The target is a TIGR02647 family protein from Pseudomonadota.

Target sequence: MPFNKDIIEEMNLLKQFPLESTQAGLKIHSDAAPEAIEAMKRLFSKGLVSQEDGGYLTNHGIEISEQVQNVVRVLS

Starting minibinder sequence: SSNSPPDPGETPVQYENRERVMELLRLIAREVLRAFRKKKGLSPERIAALDQKHAAELAAAKEGKAFLRVLIRIKDEIRRLQ

The predicted pose of the binder on its target:
Amino acid sequence: MPFNKDIIEEMNLLKQFPLESTQAGLKIHSDAAPEAIEAMKRLFSKGLVSQEDGGYLTNHGIEISEQVQNVVRVLS
Amino acid sequence: SSNSPPDPGETPVQYENRERVMELLRLIAREVLRAFRKKKGLSPERIAALDQKHAAELAAAKEGKAFLRVLIRIKDEIRRLQ
Repeated sequence: MPFNKDIIEEMNLLKQFPLESTQAGLKIHSDAAPEAIEAMKRLFSKGLVSQEDGGYLTNHGIEISEQVQNVVRVLS
Repeated sequence: SSNSPPDPGETPVQYENRERVMELLRLIAREVLRAFRKKKGLSPERIAALDQKHAAELAAAKEGKAFLRVLIRIKDEIRRLQ
């Protein structure tokens, strides 16, 4: 099976959401790269973000994003 | 399966999300740590031995906090190698 590039795209978007303020969100513009638009829709379908085009992290989205961001920080 | 138990109240979807992310993070960590070890100028034999050891330690860390602690320790270990 080929490596799942979808989850990489999803995690790259997820780590861009600010964790220090849940009032700040992220919206993807309708003219963004198609793969980014589809990745955000997948994050929404997984219950990680509040809207199909982003919005805010859900509580589960915060947990996952913290995990990703902490690992990326250590590896930097 | 080498995964952690579900958290209390975690749905099957939430559990799957967490497990898929952990699998990805293990793969990324292994590749990044390989680059760190190579940068230290170690012999190929020592690099291979450390890679196997570190991969086993990360695989044994079943949940995110344990994984992060092990990763920090491994990165510090590599940084201090002569």

All structures and binding effects described here come from computation, not experiment.

## F36R

In helix 1 of the starting binder, F36 only grazes target L75. The replacement F36R gives a better predicted binder and is carried forward. The arginine hydrogen bonds to the backbone of target L75 and S76, while binder K75 loses its own bond to S76. A long polar side chain probably suits the backbone at the target's C-terminal end better than a phenyl ring does.

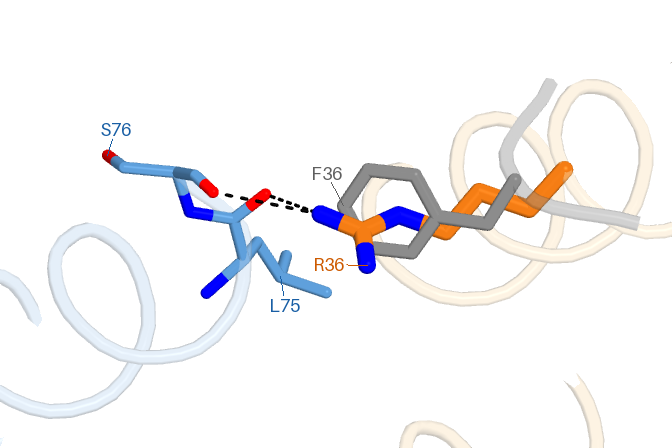
F36R beside target L75 and S76, with the old side chain in gray, the new one in orange and target residues in blue. Dashes in these pictures mark polar contacts in a single prediction; the text counts only contacts that most of the models share.

## N17F

Binder N17, in helix 1, lies against target K46 and H60, hydrogen bonding to the K46 backbone and to H60. With N17F, the design is a far better predicted binder and becomes the best design so far. The ring contacts target I7, E10, L14, L43, K46, L48 and I64, and binder Q14 takes over the bond to the K46 backbone. The gain likely comes from burying an aromatic ring in a largely hydrophobic pocket that asparagine leaves unfilled.

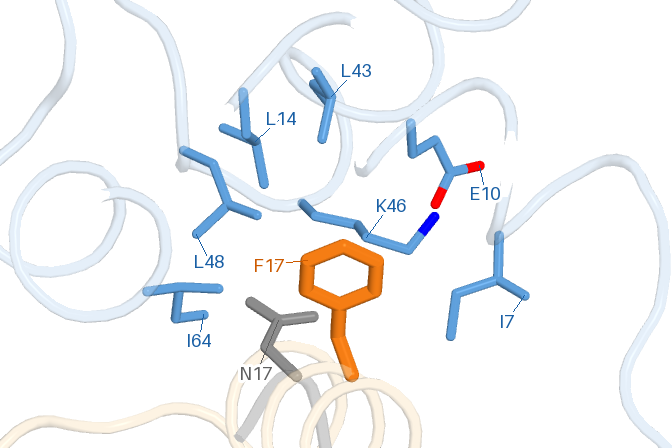
N17F among target I7, E10, L14, L43, K46, L48 and I64.

## R20D/L24K/R36Y

This mutant alters binder helix 1, where R20 lightly contacts target F3, N4 and I7, L24 rests on target F3 and M11, and R36 bonds to the target's terminal backbone. It is a far poorer predicted binder and is set aside. No reliable bound arrangement emerges. A lysine charge beside nonpolar F3 and M11 is a plausible cause, but the effects of the replacements cannot be separated.

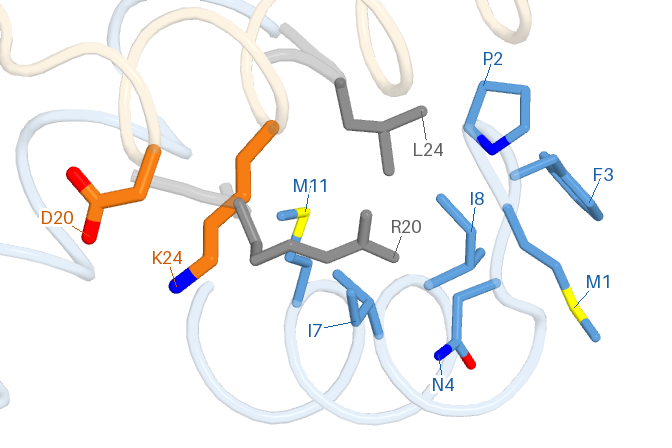
L24K and R20D near target F3, N4, I7, I8 and M11.

## E10G/Q14N/V21E

Binder E10, in a loop, and Q14, in helix 1, both touch target H60, and Q14 also bonds to the target K46 backbone. Further along the helix, V21 meets target I7, M11 and I64. Replacing all three yields a much poorer predicted binder that cannot be placed on the target with confidence. Burying glutamate among hydrophobic side chains may be costly, although the changes near H60 could also contribute.

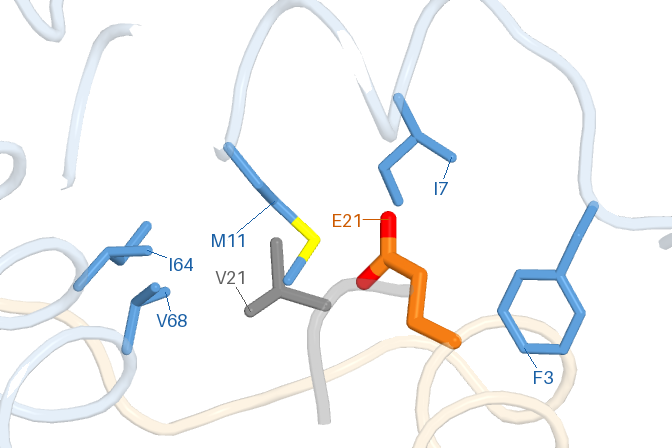
V21E, laid onto the earlier design's pose, with target F3, I7, M11, I64 and V68.

## F17H/E23I/F67N

In the binder, F17 fills the hydrophobic pocket, E23 in the same helix touches target F3, and F67 in helix 3 covers target V71. The mutant F17H/E23I/F67N is a far poorer predicted binder, and its position on the target is uncertain. Exchanging both phenylalanines for polar residues probably removes hydrophobic burial from both helices, though no single replacement can be blamed.

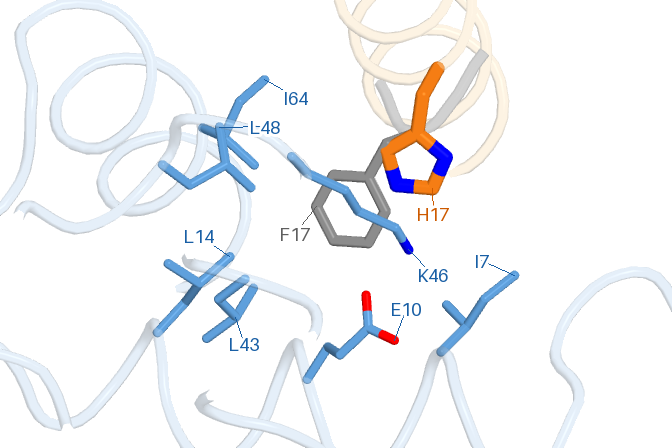
F17H with target I7, E10, L14, L43, K46, L48 and I64.

## D7R/L24Q/L33F

Binder D7 sits in a loop near the like charge of target E63. In helix 1, L24 contacts target F3 and M11, while L33 has no consistent partner. Together, D7R/L24Q/L33F make a better predicted binder, and they join N17F and F36R in the best design so far.

R7 forms a salt bridge with target E63, and F33 reaches target L75. Q24 stays against target F3 and M11, adds N4 and I7, and hydrogen bonds to the backbone of P2 and N4. Glutamine plausibly suits this spot, where nonpolar side chains border the available backbone of a loop, but the gain belongs to the combination.

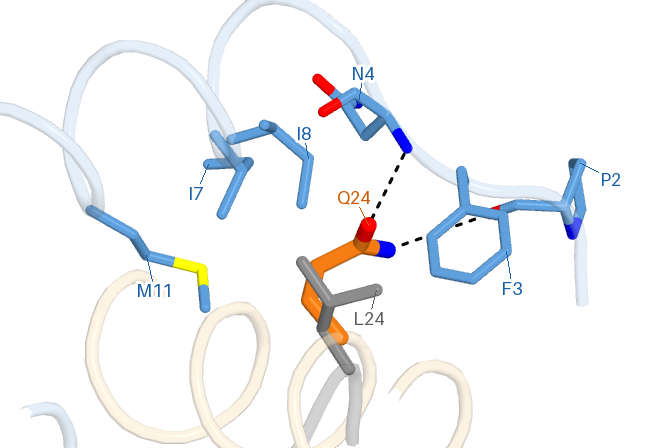
L24Q beside target P2, F3, N4, I7, I8 and M11.

## E10Q/F17R/V21A

These replacements affect binder E10, next to target H60, F17 in the pocket, and V21, against target M11 and I64. The result is a far poorer predicted binder than the best design so far. The binder shifts: R17 touches target K46 and bonds to the S45 backbone, A21 retains only I64, and Q10 has no stable contact. The salt bridge from binder R7 also disappears. An emptied pocket is a likely contributor, though its effect is not isolated here.

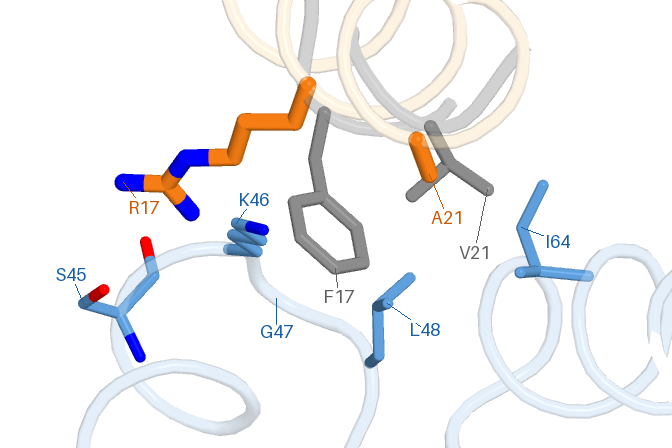
F17R and V21A, with the earlier binder laid onto the mutant's pose, near target S45, K46, G47, L48 and I64.

## R20Q

R20Q removes a positive charge from binder helix 1, where R20 leans on target I7. The mutant is neither a better nor a poorer predicted binder, so R20 stays. Glutamine keeps the I7 contact, suggesting that the charge matters little. Elsewhere, the backbone hydrogen bond from binder G64 to target Q67 is lost without evident cost.

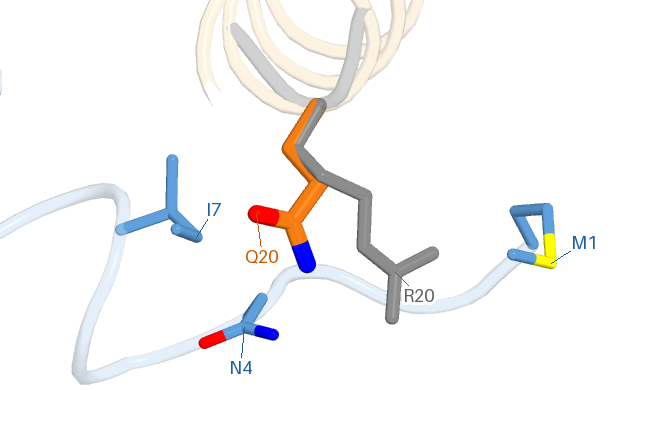
R20Q near target M1, N4 and I7.

## F17K

F17K changes only the binder ring that sits among target I7, L14, L43, L48 and I64. This mutant is a far poorer predicted binder. Lysine keeps just the contact with target K46, and binder Q14 and Q24 lose their bonds to the backbone of target K46 and P2, respectively. As a single replacement, it supports the inference that the pocket favors a bulky ring over a flexible, charged side chain.

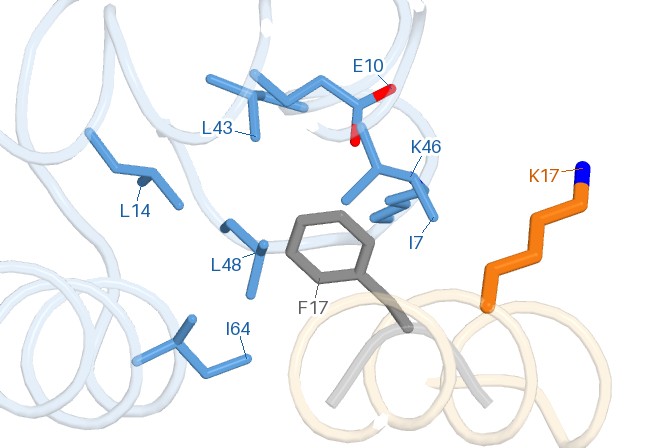
F17K with target I7, E10, L14, L43, K46, L48 and I64.

## G64A

Binder G64 lies in the loop before helix 3, and its backbone hydrogen bonds to target Q67. Adding a methyl group through G64A produces a much poorer predicted binder with no dependable bound model. The contacts do not explain so large an effect, since R20Q loses the same hydrogen bond harmlessly. Glycine is retained.

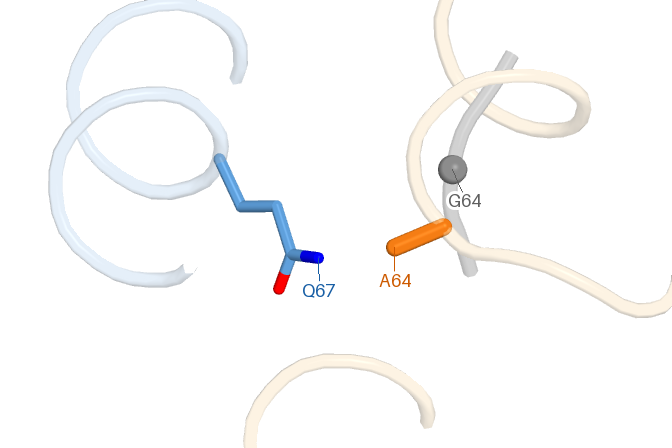
G64A beside target Q67.

## R7S/Q24L/G64A

Here G64A is combined with replacements of binder R7, the partner of target E63, and Q24, which bonds to the target's N-terminal loop. The combination is also a far poorer predicted binder, and its binding mode is unresolved. Because G64A alone causes a large loss, the result says little about serine at position 7 or the return of leucine at position 24.

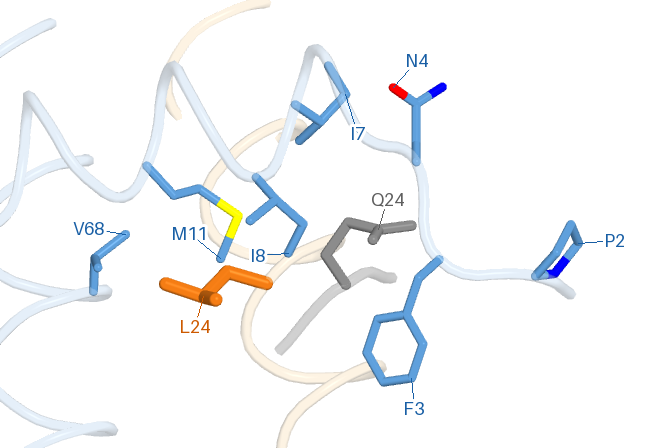
Q24L, laid onto the earlier design's pose, near target P2, F3, N4, I7 and M11.

## R7N/E31W/G64E

This mutant changes binder R7, paired with target E63, E31 in helix 1, against target F3, and G64, bonded to target Q67. It is a comparable predicted binder and is not adopted. N7 hydrogen bonds to E63, W31 only brushes F3, and E64 lies along Q67 and hydrogen bonds to target N70. Position 64 therefore does not strictly require glycine. Glutamate's new contacts may offset a cost that alanine cannot, or the accompanying replacements may compensate.

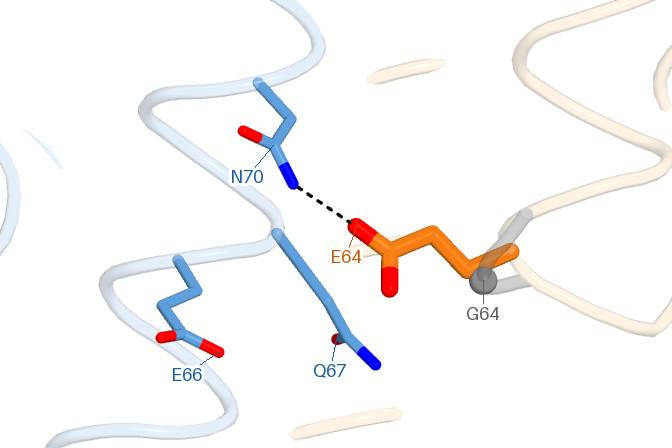
G64E with target E66, Q67 and N70.

## R7E

R7E reverses the charge of the binder loop residue that forms a salt bridge with target E63. Predicted binding is about the same, and R7 is kept. E7 makes only marginal contact with E63. The salt bridge thus appears dispensable, which makes D7R a less likely source of the gain from D7R/L24Q/L33F.

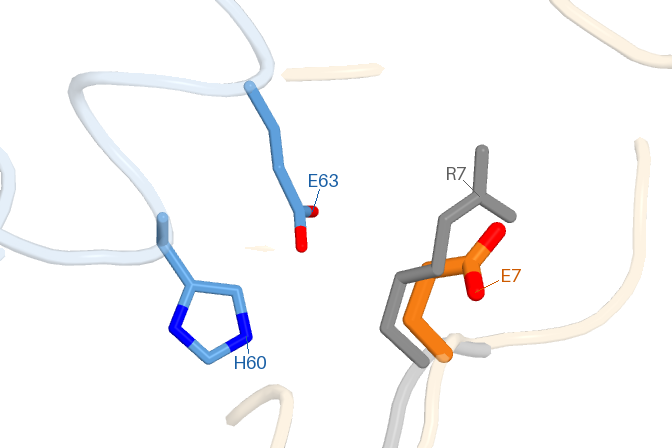
R7E near target H60 and E63.

## R36E

In the best design so far, R36 hydrogen bonds to the backbone of target L75. With R36E, the mutant is about as good a predicted binder, and the design stays unchanged. Glutamate scarcely reaches L75, but binder L71 now contacts that residue and binder K75 regains its bond to the target S76 backbone. These contacts may compensate, and the earlier benefit of F36R may owe something to removing phenylalanine from a site better suited to polar residues.

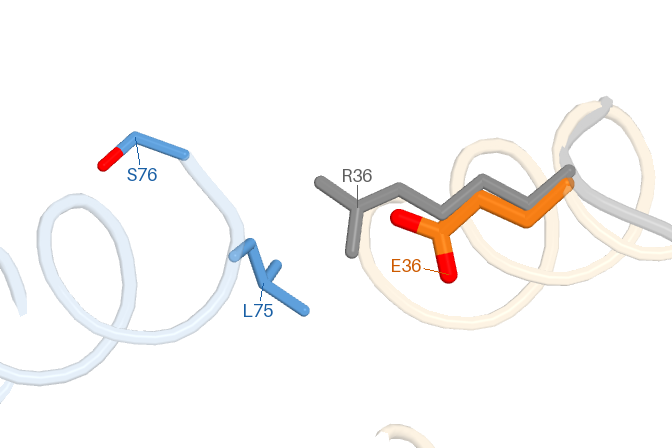
R36E beside target L75 and S76.

## Q14E/F17Y/E31A

Along binder helix 1, Q14 contacts target H60 and the K46 backbone, F17 occupies the pocket, and E31 touches target F3. Q14E/F17Y/E31A is a similar predicted binder and is not carried forward. Y17 contacts target I7, K46, L48, H60 and I64 and hydrogen bonds to target E10, but it does not reach L14 or L43. E14 remains against H60, while A31 has little contact with F3. Keeping an aromatic ring at position 17 probably preserves much of the pocket's contribution.

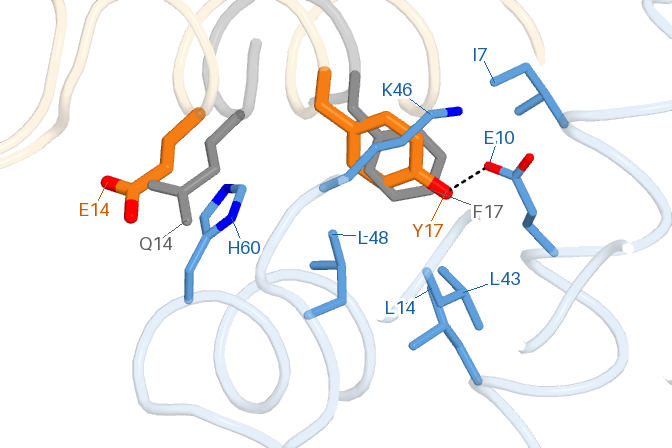
F17Y and Q14E with target I7, E10, L14, L43, K46, L48 and H60.

## I72L

Binder I72, in helix 3, rests against target V74. Exchanging it for its isomer through I72L leaves predicted binding essentially unchanged, so isoleucine remains. Leucine makes the same contact, suggesting that this hydrophobic spot is insensitive to where the side chain branches.

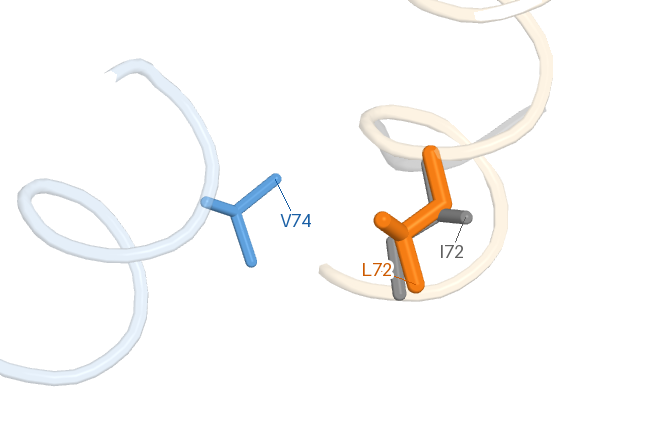
I72L beside target V74.

## R36K

R36K keeps the positive charge of the binder residue that bonds to the target L75 backbone. As a predicted binder, the mutant is on a par with the best design so far, which is retained. Lysine only skims L75, and binder K75 again bonds to the backbone of target S76. Together with R36E, this suggests that neither arginine's hydrogen bond nor its charge is essential in this background.

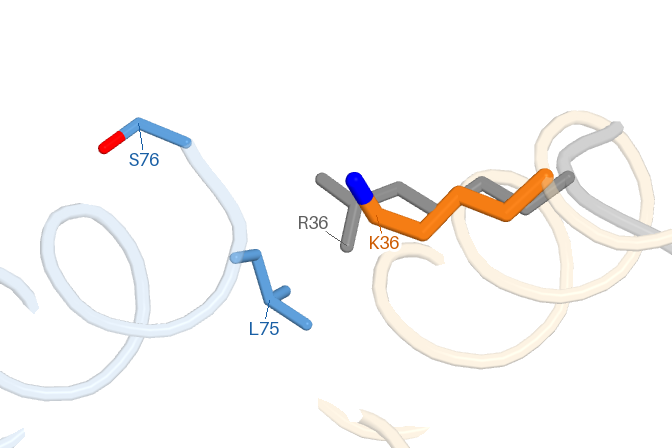
R36K near target L75 and S76.

## Q14E

Q14E on its own places an acid where binder Q14 touches target H60 and bonds to the target K46 backbone. The mutant is a roughly equivalent predicted binder and is not kept. E14 stays against H60 but loses the backbone bond, consistent with a carboxylate being unable to donate a hydrogen. That bond appears to contribute little.

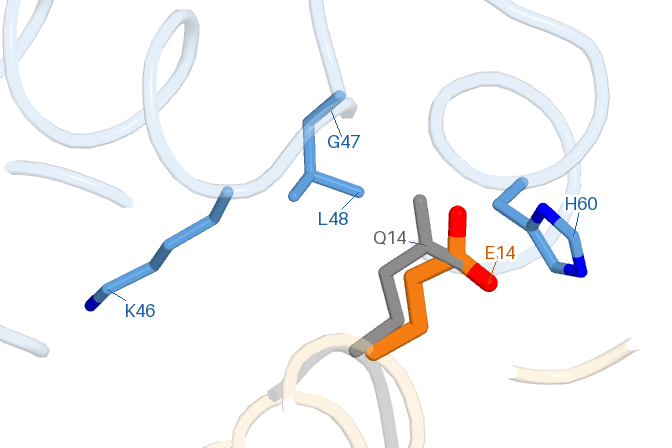
Q14E with target K46, G47, L48 and H60.

## I28R

I28R introduces a long, charged side chain where binder I28, in helix 1, contacts target F3. It makes neither a better nor a poorer predicted binder, and I28 stays. R28 has only a glancing contact with target L75, and binder Q24 loses its F3 contact and its bonds to the target's N-terminal backbone. Binder L25 and L71 gain contacts with target Q67 and L75, respectively, which may balance those losses.

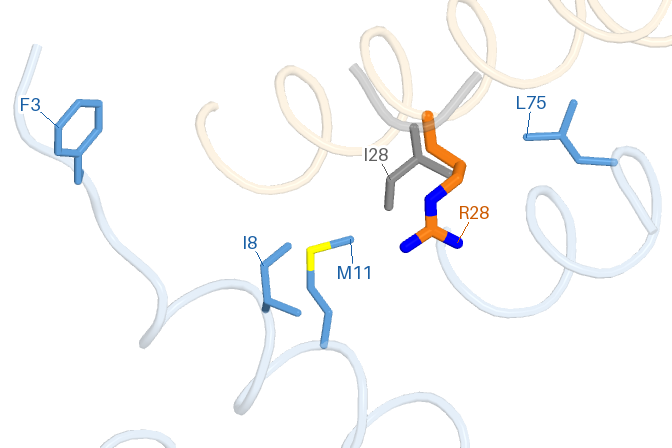
I28R near target F3, I8, M11 and L75.

## Best design and target preferences

The best design overall carries D7R/N17F/L24Q/L33F/F36R. It is a far better predicted binder than the starting design, and its interface is modelled with confidence.

Final sequence: SSNSPPRPGETPVQYEFRERVMEQLRLIAREVFRARRKKKGLSPERIAALDQKHAAELAAAKEGKAFLRVLIRIKDEIRRLQ

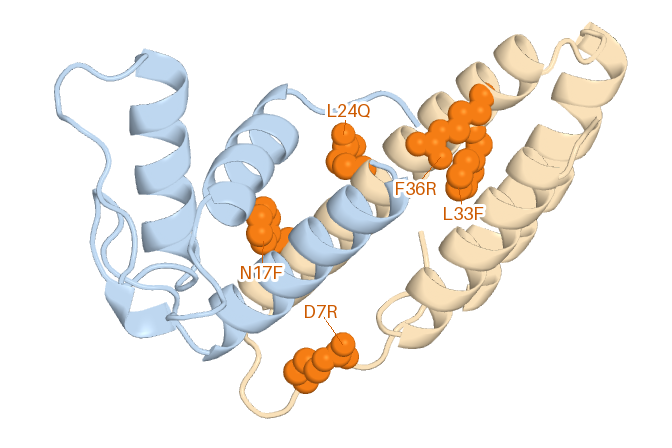
The final complex, with the target in pale blue, the binder in pale orange and side chains that differ from the start as orange spheres.

The predictions most clearly favor an aromatic residue at binder position 17, in the pocket lined by target I7, L14, L43, L48 and I64. Phenylalanine gives a large predicted gain by itself, and tyrosine is tolerated in combination. The modelled hydrophobic interface continues through binder V21 and L25, against target M11, I64, V68 and V71, to binder A29, V32 and F33, around target L75. Binder helix 3 covers target V71 and V74 with F67, L68, L71 and I72. Most of these positions are not varied alone, so the case for nonpolar side chains there rests mainly on their contacts.

At the edges, the predictions accept a range of polar residues. Binder Q24 can both lie against nonpolar side chains and bond to the target's N-terminal backbone, although its benefit is not isolated. Arginine is favored over phenylalanine at binder position 36, with lysine and glutamate serving about as well in the final background. Binder positions 7, 14, 20 and 28 each tolerate a change in charge.

The predictions disfavor asparagine or lysine at binder position 17 and alanine at position 64, where glycine is the best-supported choice. Less directly, the combined mutants argue against histidine or arginine at 17, a charged or smaller residue at 21, lysine at 24 and asparagine at 67. Overall, they favor a filled aromatic pocket within a continuous nonpolar face, with charged side chains kept to the rim.